# Replacements in a helical minibinder against an Mth938-like domain-containing protein

A tryptophan in a loop of the target, an Mth938-like domain-containing protein, was the most distinctive residue of the binding site. Around it, the target's loops presented a phenylalanine and a mix of polar and charged side chains. The binder was a 64-residue miniprotein that faced this surface with two helices.

Target sequence: MIDSYTFGRIVIDGETYTNDVIIFPNRVKDNWWRKEGHILNPEDLKEVSEESPEVLIVGKGANGRLTVPPETRDYIESQGVDLIVEKSDKATETYNEIKDKKKVVAAFHLTC

Starting binder sequence: QHFTRRELERMREEAMERFQRREAGLRRAGEETGDLAAAEAAVVRLQDRYGPLDWEFRRRLHAQ

Computed backbone of the complex, before any changes:
């Protein structure tokens, strides 16, 4: 469960993170690194693909600066994954709402 | 330039604090003047500069 999100800071099950994260059903990947800081590429999602979730939530930052290009959307959806892309405050709300109803992975950009 | 991990973490924290203060100041000025659109545009330009800066801190910390 995401306890709180503010600019640059997310608290998940009582643990504080200040770098981007991926939330898997049973673990959190800290310091999620991307090839490009503000563009989501398919190669950034290898572990997500391996998890085979029903839903991928992408928190694109407090100000929406993480871009999800059409190629990346197509890559995700071609795997049968439902993609939700929202600003990170809204993405927090969506994650907490559906995490117990579906197999969810959530990738969060924490700053802009 | 060769900074330790601890120095980079401090610099990143300070940059974030400065960014947040400037963002809040721009929004407050917009409220006082009533020109919320101009304030939001200024905040967007500030965000466009800060995003790459924060990524650069993360890049340097990642290389440590």
């Amino acid at each position: 469960m995401i306890d709180s999100y503010t600019f640059g800071r997310i608290v998940i099950d009582g643990e504080t993170y200040t770098n981007d994260v991926i939330i898997f059903p049973n673990r959190v990947k800290d310091n999620w690194w991307r090839k490009e800081g503000h563009i989501l590429n398919p190669e950034d999602l290898k572990e997500v693909s391996e998890e085979s979730p029903e839903v991928l939530i992408v928190g694109k930052g407090a100000n929406g600066r993480l871009t999800v290009p059409p190629e990346t959307r197509d890559y995700i959806e071609s795997q049968g994954v439902d993609l939700i892309v929202e600003k990170s405050d809204k993405a927090t709300e969506t994650y907490n709402e559906i995490k117990d109803k579906k197999k969810v992975v959530a990738a969060f950009h924490l700053t802009c | 330039q060769h900074f330790t991990r601890r120095e980079l973490e401090r610099m990143r924290e300070e940059a974030m604090e400065r960014f947040q203060r400037r963002e809040a100041g721009l929004r407050r000025a917009g409220e006082e003047t009533g020109d919320l659109a101009a304030a939001e545009a200024a905040v967007v330009r500030l965000q466009d500069r800060y995003g790459p800066l924060d990524w650069e801190f993360r890049r340097r910390l990642h290389a440590q």

Every structure and every change in binding described here was computed, not measured.

In the starting model, helix 1 of the binder met target Phe7, Gly8, Thr18 and Asn19. Helix 2 ran from target Asn63 and Arg65 at one end of the site to target Asp20 and Trp33 at the other. Each design was built on the running best and compared with it, beginning with the starting binder. All replacements were in the binder.

## Val44→Asp

Val44→Asp was predicted to make binding weaker. The valine, on helix 2, had only grazed target Arg65. The aspartate formed a salt bridge with that arginine, hydrogen-bonded to target His38 and rested against target Cys112, but the binder sat in a different pose. The new contacts may have come at the expense of a better overall fit.

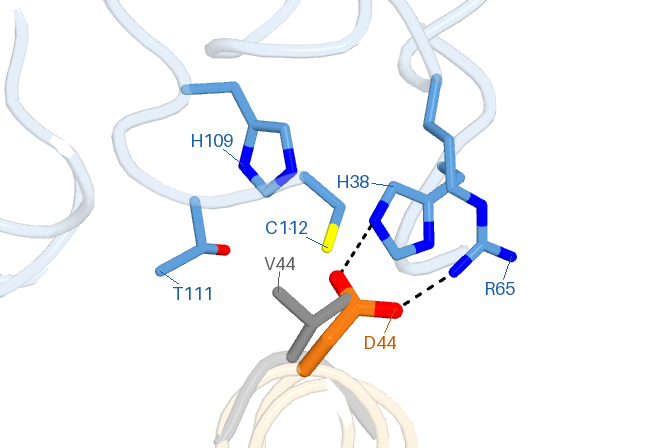
Val44→Asp near target His38, Arg65 and Cys112, with the old binder laid onto the new pose, the old side chain in gray, the new one in orange and target residues in blue. Only one of the repeated predictions is pictured each time, with dashes for its possible hydrogen bonds; a bond that most other predictions lack is treated as absent in the text.

## Arg12→Phe

The Arg12→Phe variant lost affinity in the prediction. From helix 1, the arginine had hydrogen-bonded to target Asn19 and the backbone of target Thr18. The variant could not be placed reliably on the target. A phenyl ring cannot supply those hydrogen bonds, which probably made it a poor match for this polar edge.

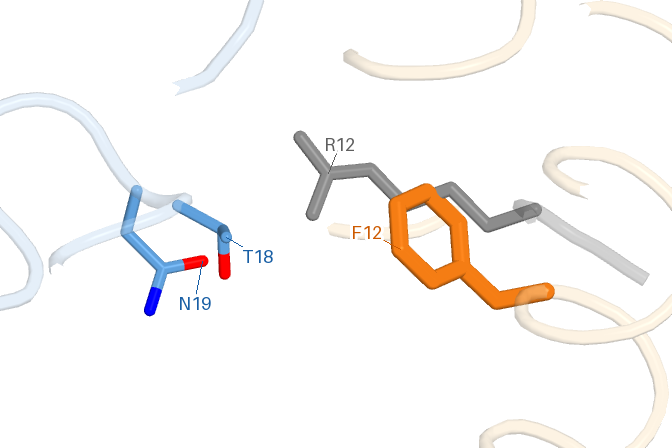
Arg12→Phe beside target Thr18 and Asn19.

## Arg59→Glu

The Arg59→Glu form was expected to grip the target far less tightly. Arg59, late in binder helix 2, had lain against target Trp33, and no dependable pose emerged with glutamate. A long, positive side chain suits the electron-rich indole ring of tryptophan, so a shorter, negative one was plausibly a poor partner.

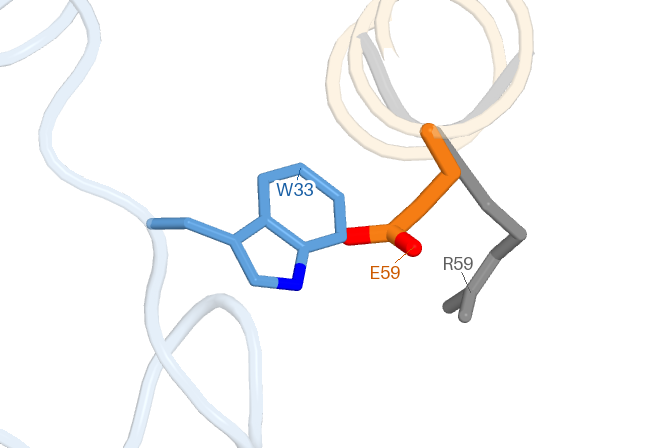
Arg59→Glu beside target Trp33, with the variant laid onto the earlier pose.

## Gln47→Arg

The computed affinity of the Gln47→Arg variant was far lower than that of the running best. The glutamine, on helix 2, had hydrogen-bonded to target Asn63 and Arg65 while fitting against Asn63 and Cys112. With arginine, the binder's placement became uncertain. Extra length and a positive charge near target Arg65 could both have contributed.

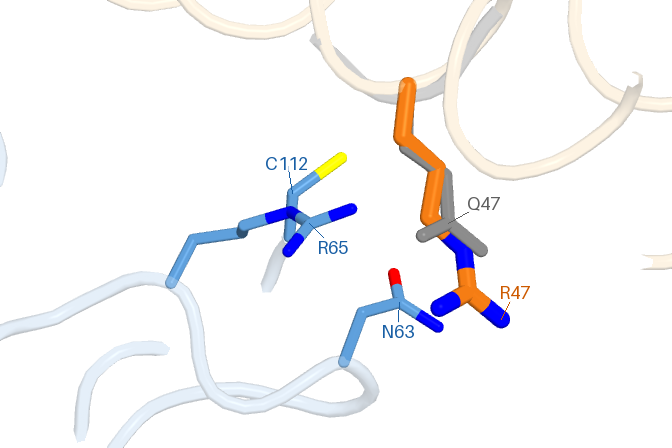
Gln47→Arg overlaid on the earlier pose, with target Asn63, Arg65 and Cys112.

## Gly51→Leu

Gly51→Leu made predicted binding much weaker. This helix 2 glycine had been in marginal contact with target His38 and Cys112, and the leucine variant had no trustworthy pose. Glycine's lack of a side chain may have let the helix approach the target closely, leaving too little room for leucine.

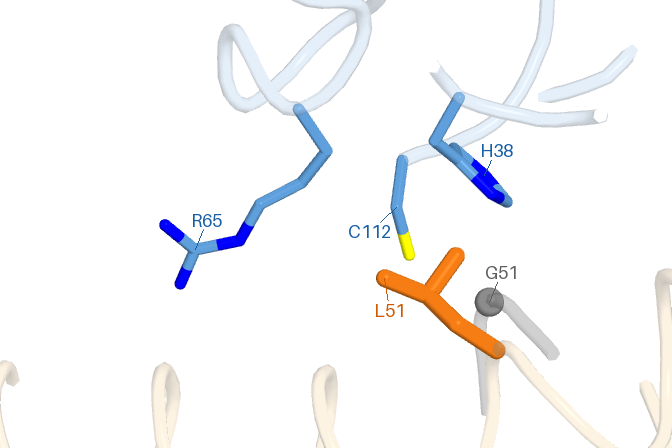
Gly51→Leu overlaid on the earlier pose, near target His38, Arg65 and Cys112.

## Arg58→Glu

The Arg58→Glu variant lost much of its modelled affinity. On helix 2, the arginine had leaned against target Asp20 in a salt bridge and hydrogen-bonded to target Asn31 and the Trp32 backbone, although it also lay near the like charge of target Arg34. The glutamate variant could not be positioned with confidence. Reversing the charge likely turned attraction to Asp20 into repulsion.

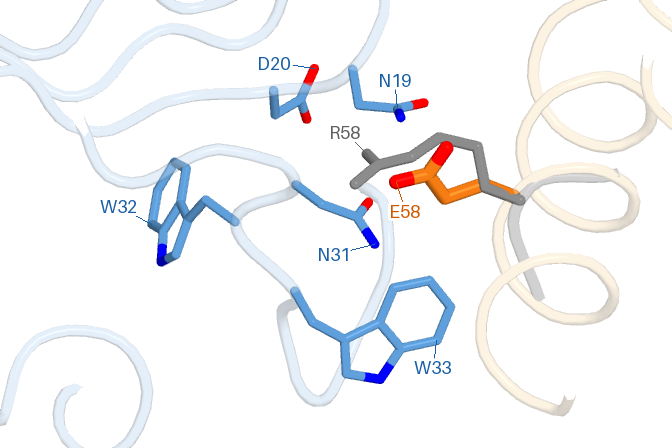
Arg58→Glu laid onto the earlier pose, among target Asp20, Asn31 and Trp32.

## Val44→Gln

The Val44→Gln form was predicted to grip the target about as tightly as the running best. Where valine had brushed target Arg65, glutamine made a backbone hydrogen bond with it. Elsewhere, binder Arg58 gained contact with target Trp33, and binder His62 a hydrogen bond to target Asn31. These additions brought no clear benefit, and valine was kept, though the position seemed to accept a neutral amide more readily than aspartate.

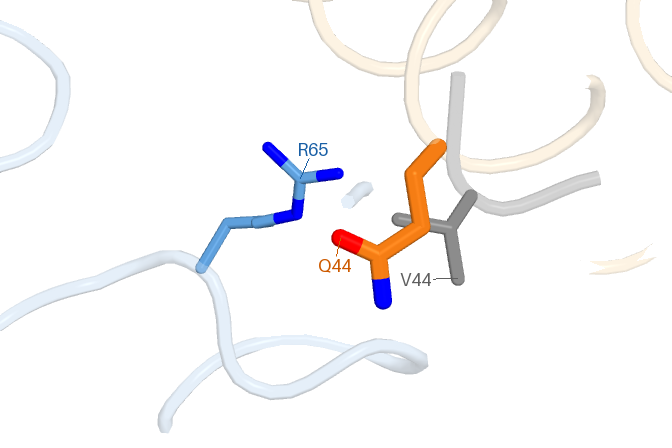
Val44→Gln next to target Arg65.

## Gln47→Asn

The predicted affinity of the Gln47→Asn variant seemed about the same as that of the running best. The shorter amide kept the hydrogen bond to target Asn63 and the fit against Asn63 and Cys112, but lost the hydrogen bond to target Arg65. That bond therefore appeared dispensable. Glutamine stayed in place.

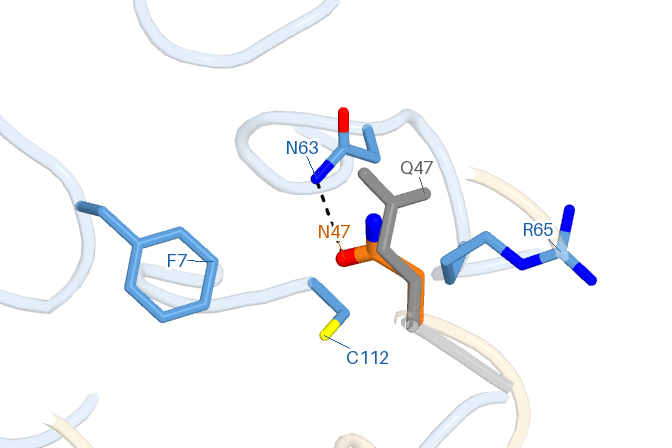
Gln47→Asn with target Phe7, Asn63, Arg65 and Cys112.

## Phe19→Lys

Phe19→Lys made binding far weaker in the calculation. The binder's phenylalanine, on helix 1, had rested against target Phe7, and the lysine variant yielded no reliable arrangement. Two aromatic rings can shield each other from water, a role that a flexible, charged side chain probably could not fill.

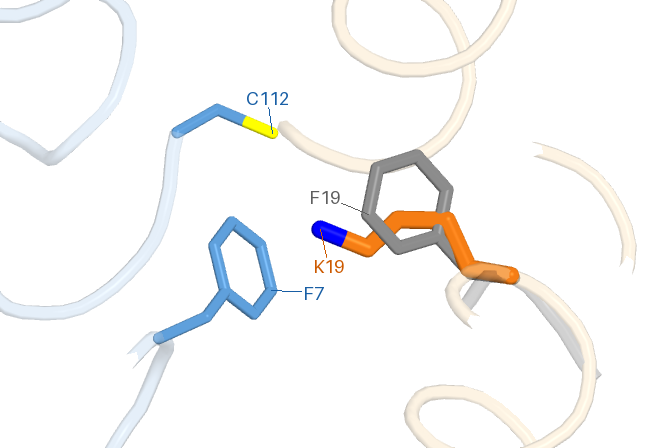
Phe19→Lys superposed on the earlier pose, near target Phe7 and Cys112.

## Gln47→Trp

The Gln47→Trp variant was computed to lose affinity. Its pose was too uncertain to show what became of the glutamine's contacts with target Asn63, Arg65 and Cys112. The bulky indole may have fitted poorly where either amide had sat comfortably, and it could not reproduce an amide's paired hydrogen-bond donor and acceptor.

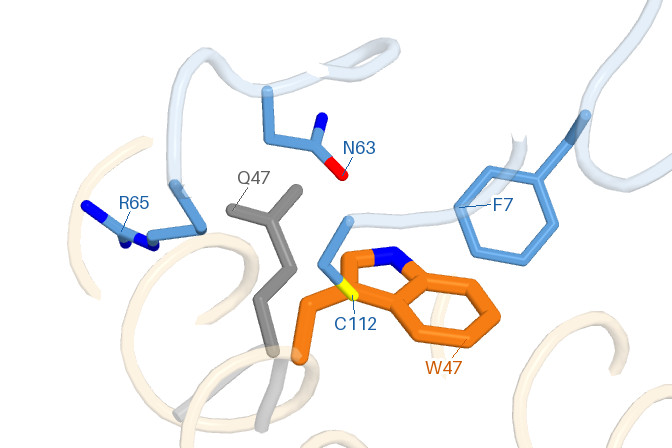
Gln47→Trp superposed on the earlier pose, with target Phe7, Asn63, Arg65 and Cys112.

## Phe19→Asp

As modelled, the Phe19→Asp form gripped the target far less tightly. The ring that had met target Phe7 was gone, and no convincing pose remained. Since both charges fared badly here, the loss of nonpolar contact seemed a likelier cause than the sign of the charge.

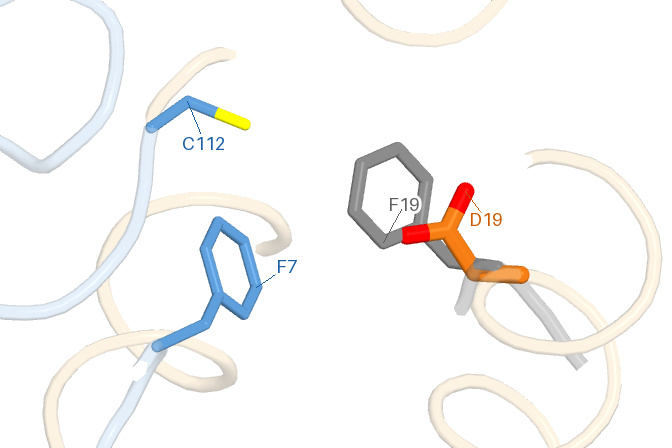
Phe19→Asp laid onto the earlier pose, near target Phe7 and Cys112.

## Arg58→Lys

The predicted affinity of the Arg58→Lys variant was higher than that of the running best. Lysine kept the salt bridge to target Asp20 and settled against target Asn19. It gave up the hydrogen bonds to target Asn31 and Trp32, but also the close approach to target Arg34. Further along the helix, binder Val44 took over from binder Gln47 in packing against target Asn63.

Taken with the glutamate result, this suggested that the positive charge mattered most, and that lysine delivered it with less repulsion from Arg34. This design became the running best, and Lys58 was carried forward.

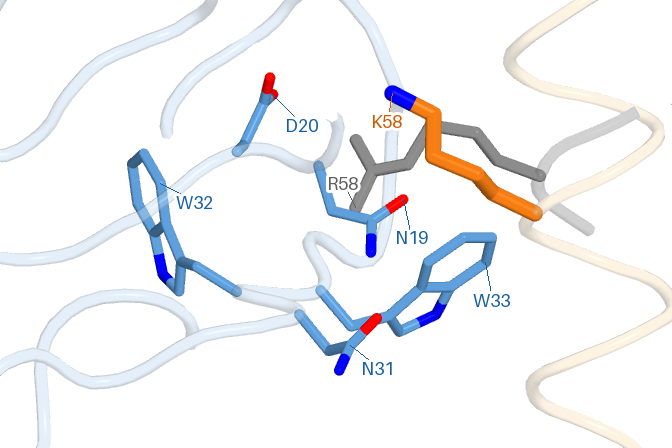
Arg58→Lys among target Asn19, Asp20, Asn31, Trp32 and Trp33.

## Phe19→Pro

Phe19→Pro was predicted to make binding much weaker than in the Lys58 design. It removed an aromatic partner of target Phe7 and left the binder's position unresolved. Proline, which lacks a backbone amide hydrogen, may also have distorted helix 1, but loss of the ring was the feature shared by all three replacements here.

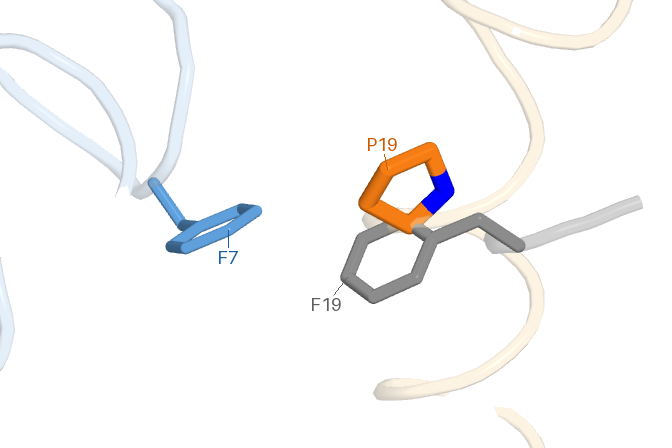
Phe19→Pro overlaid on the earlier pose, beside target Phe7.

## Asp48→Trp

The Asp48→Trp variant lost predicted affinity. The aspartate, on helix 2, had formed a salt bridge with target Arg65. Tryptophan instead lay against target Asn63 and Arg65, while binder Val44 lost its contact with Asn63. The larger surface apparently did not make up for the charge pair and the neighboring contact.

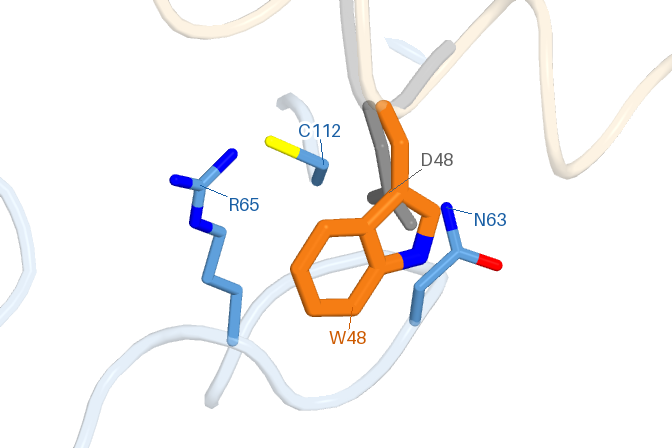
Asp48→Trp with target Asn63, Arg65 and Cys112.

## Met16→Phe

The Met16→Phe form was computed to grip the target more tightly. Although this helix 1 methionine had touched target Phe7 and Gly8 in the starting model, it had no consistent target contact in the running best. Phenylalanine only skimmed Phe7, so the contacts did not readily explain the gain. A more rigid ring may have supported the nearby aromatic side chains. The design became the running best, carrying both Phe16 and Lys58.

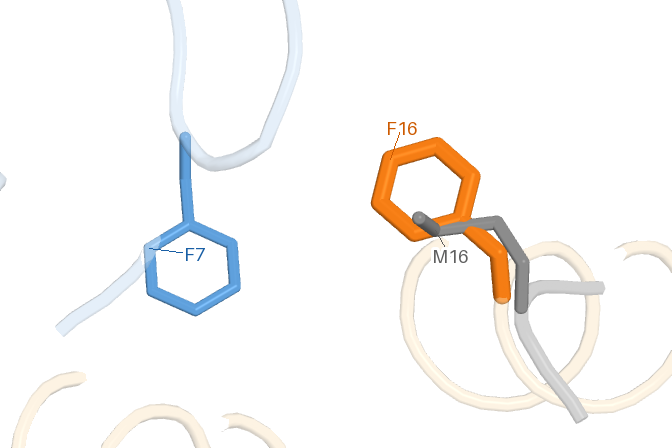
Met16→Phe near target Phe7.

## Gln47→Thr

The expected affinity of the Gln47→Thr variant was far lower than that of the running best. In that design, glutamine lay against target Phe7 and hydrogen-bonded to target Asn63, and threonine did both as well. Only the contact between binder Val44 and Asn63 disappeared, which hardly explained so large a drop. Threonine branches close to the backbone and may have suited the helix less well than either amide. Glutamine was retained.

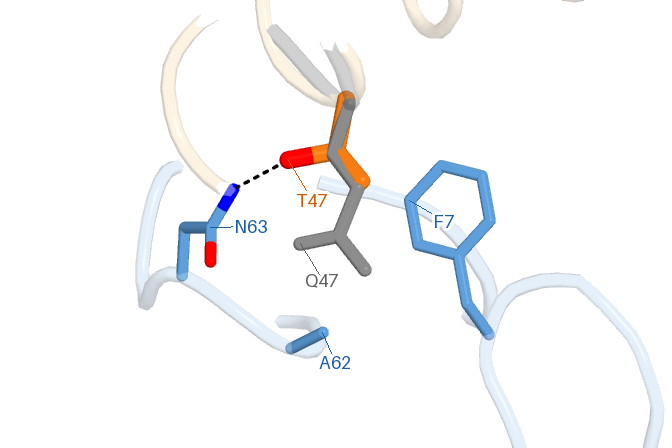
Gln47→Thr with target Phe7, Ala62 and Asn63.

## The final design and what the target wants

The best design overall was Met16→Phe + Arg58→Lys, whose predicted binding ranked far above that of the starting binder.

Final binder sequence: QHFTRRELERMREEAFERFQRREAGLRRAGEETGDLAAAEAAVVRLQDRYGPLDWEFKRRLHAQ

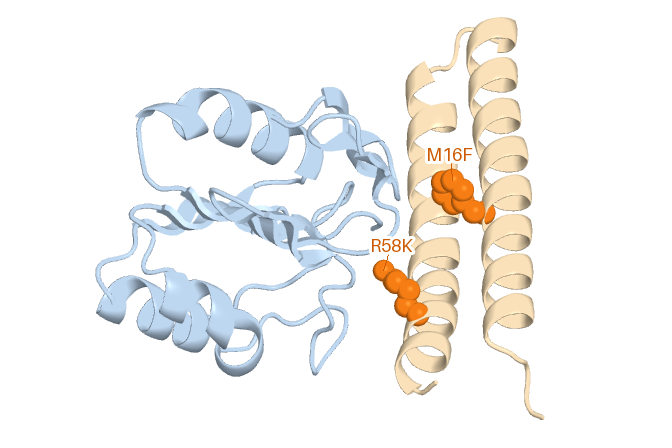
The whole final complex, with the target in pale blue, the binder in pale orange and the side chains from Met16→Phe + Arg58→Lys as orange spheres.

The final interface was modelled with confidence, and the predictions favored covering two aromatic residues in the target's loops. Target Phe7 was met by binder Phe19 and Tyr50, with phenylalanine preferred to methionine nearby at position 16. Target Trp33 was met by binder Trp55, Arg59 and His62. Tyr50, Trp55 and His62 were never replaced, so their importance rested on modelled contacts alone.

At the polar positions of the binder, the predictions favored lysine at 58 for target Asp20, aspartate at 48 for target Arg65, a hydrogen-bonding arginine at 12 for target Thr18 and Asn19, and an amide, glutamine or asparagine, at 47 for target Asn63. Position 44 accepted neutral valine or glutamine.

They disfavored negative charge at binder positions 44, 58 and 59, loss of the ring at 19, aromatic bulk at 12, 47 or 48, arginine or threonine at 47, and leucine in place of the glycine at 51.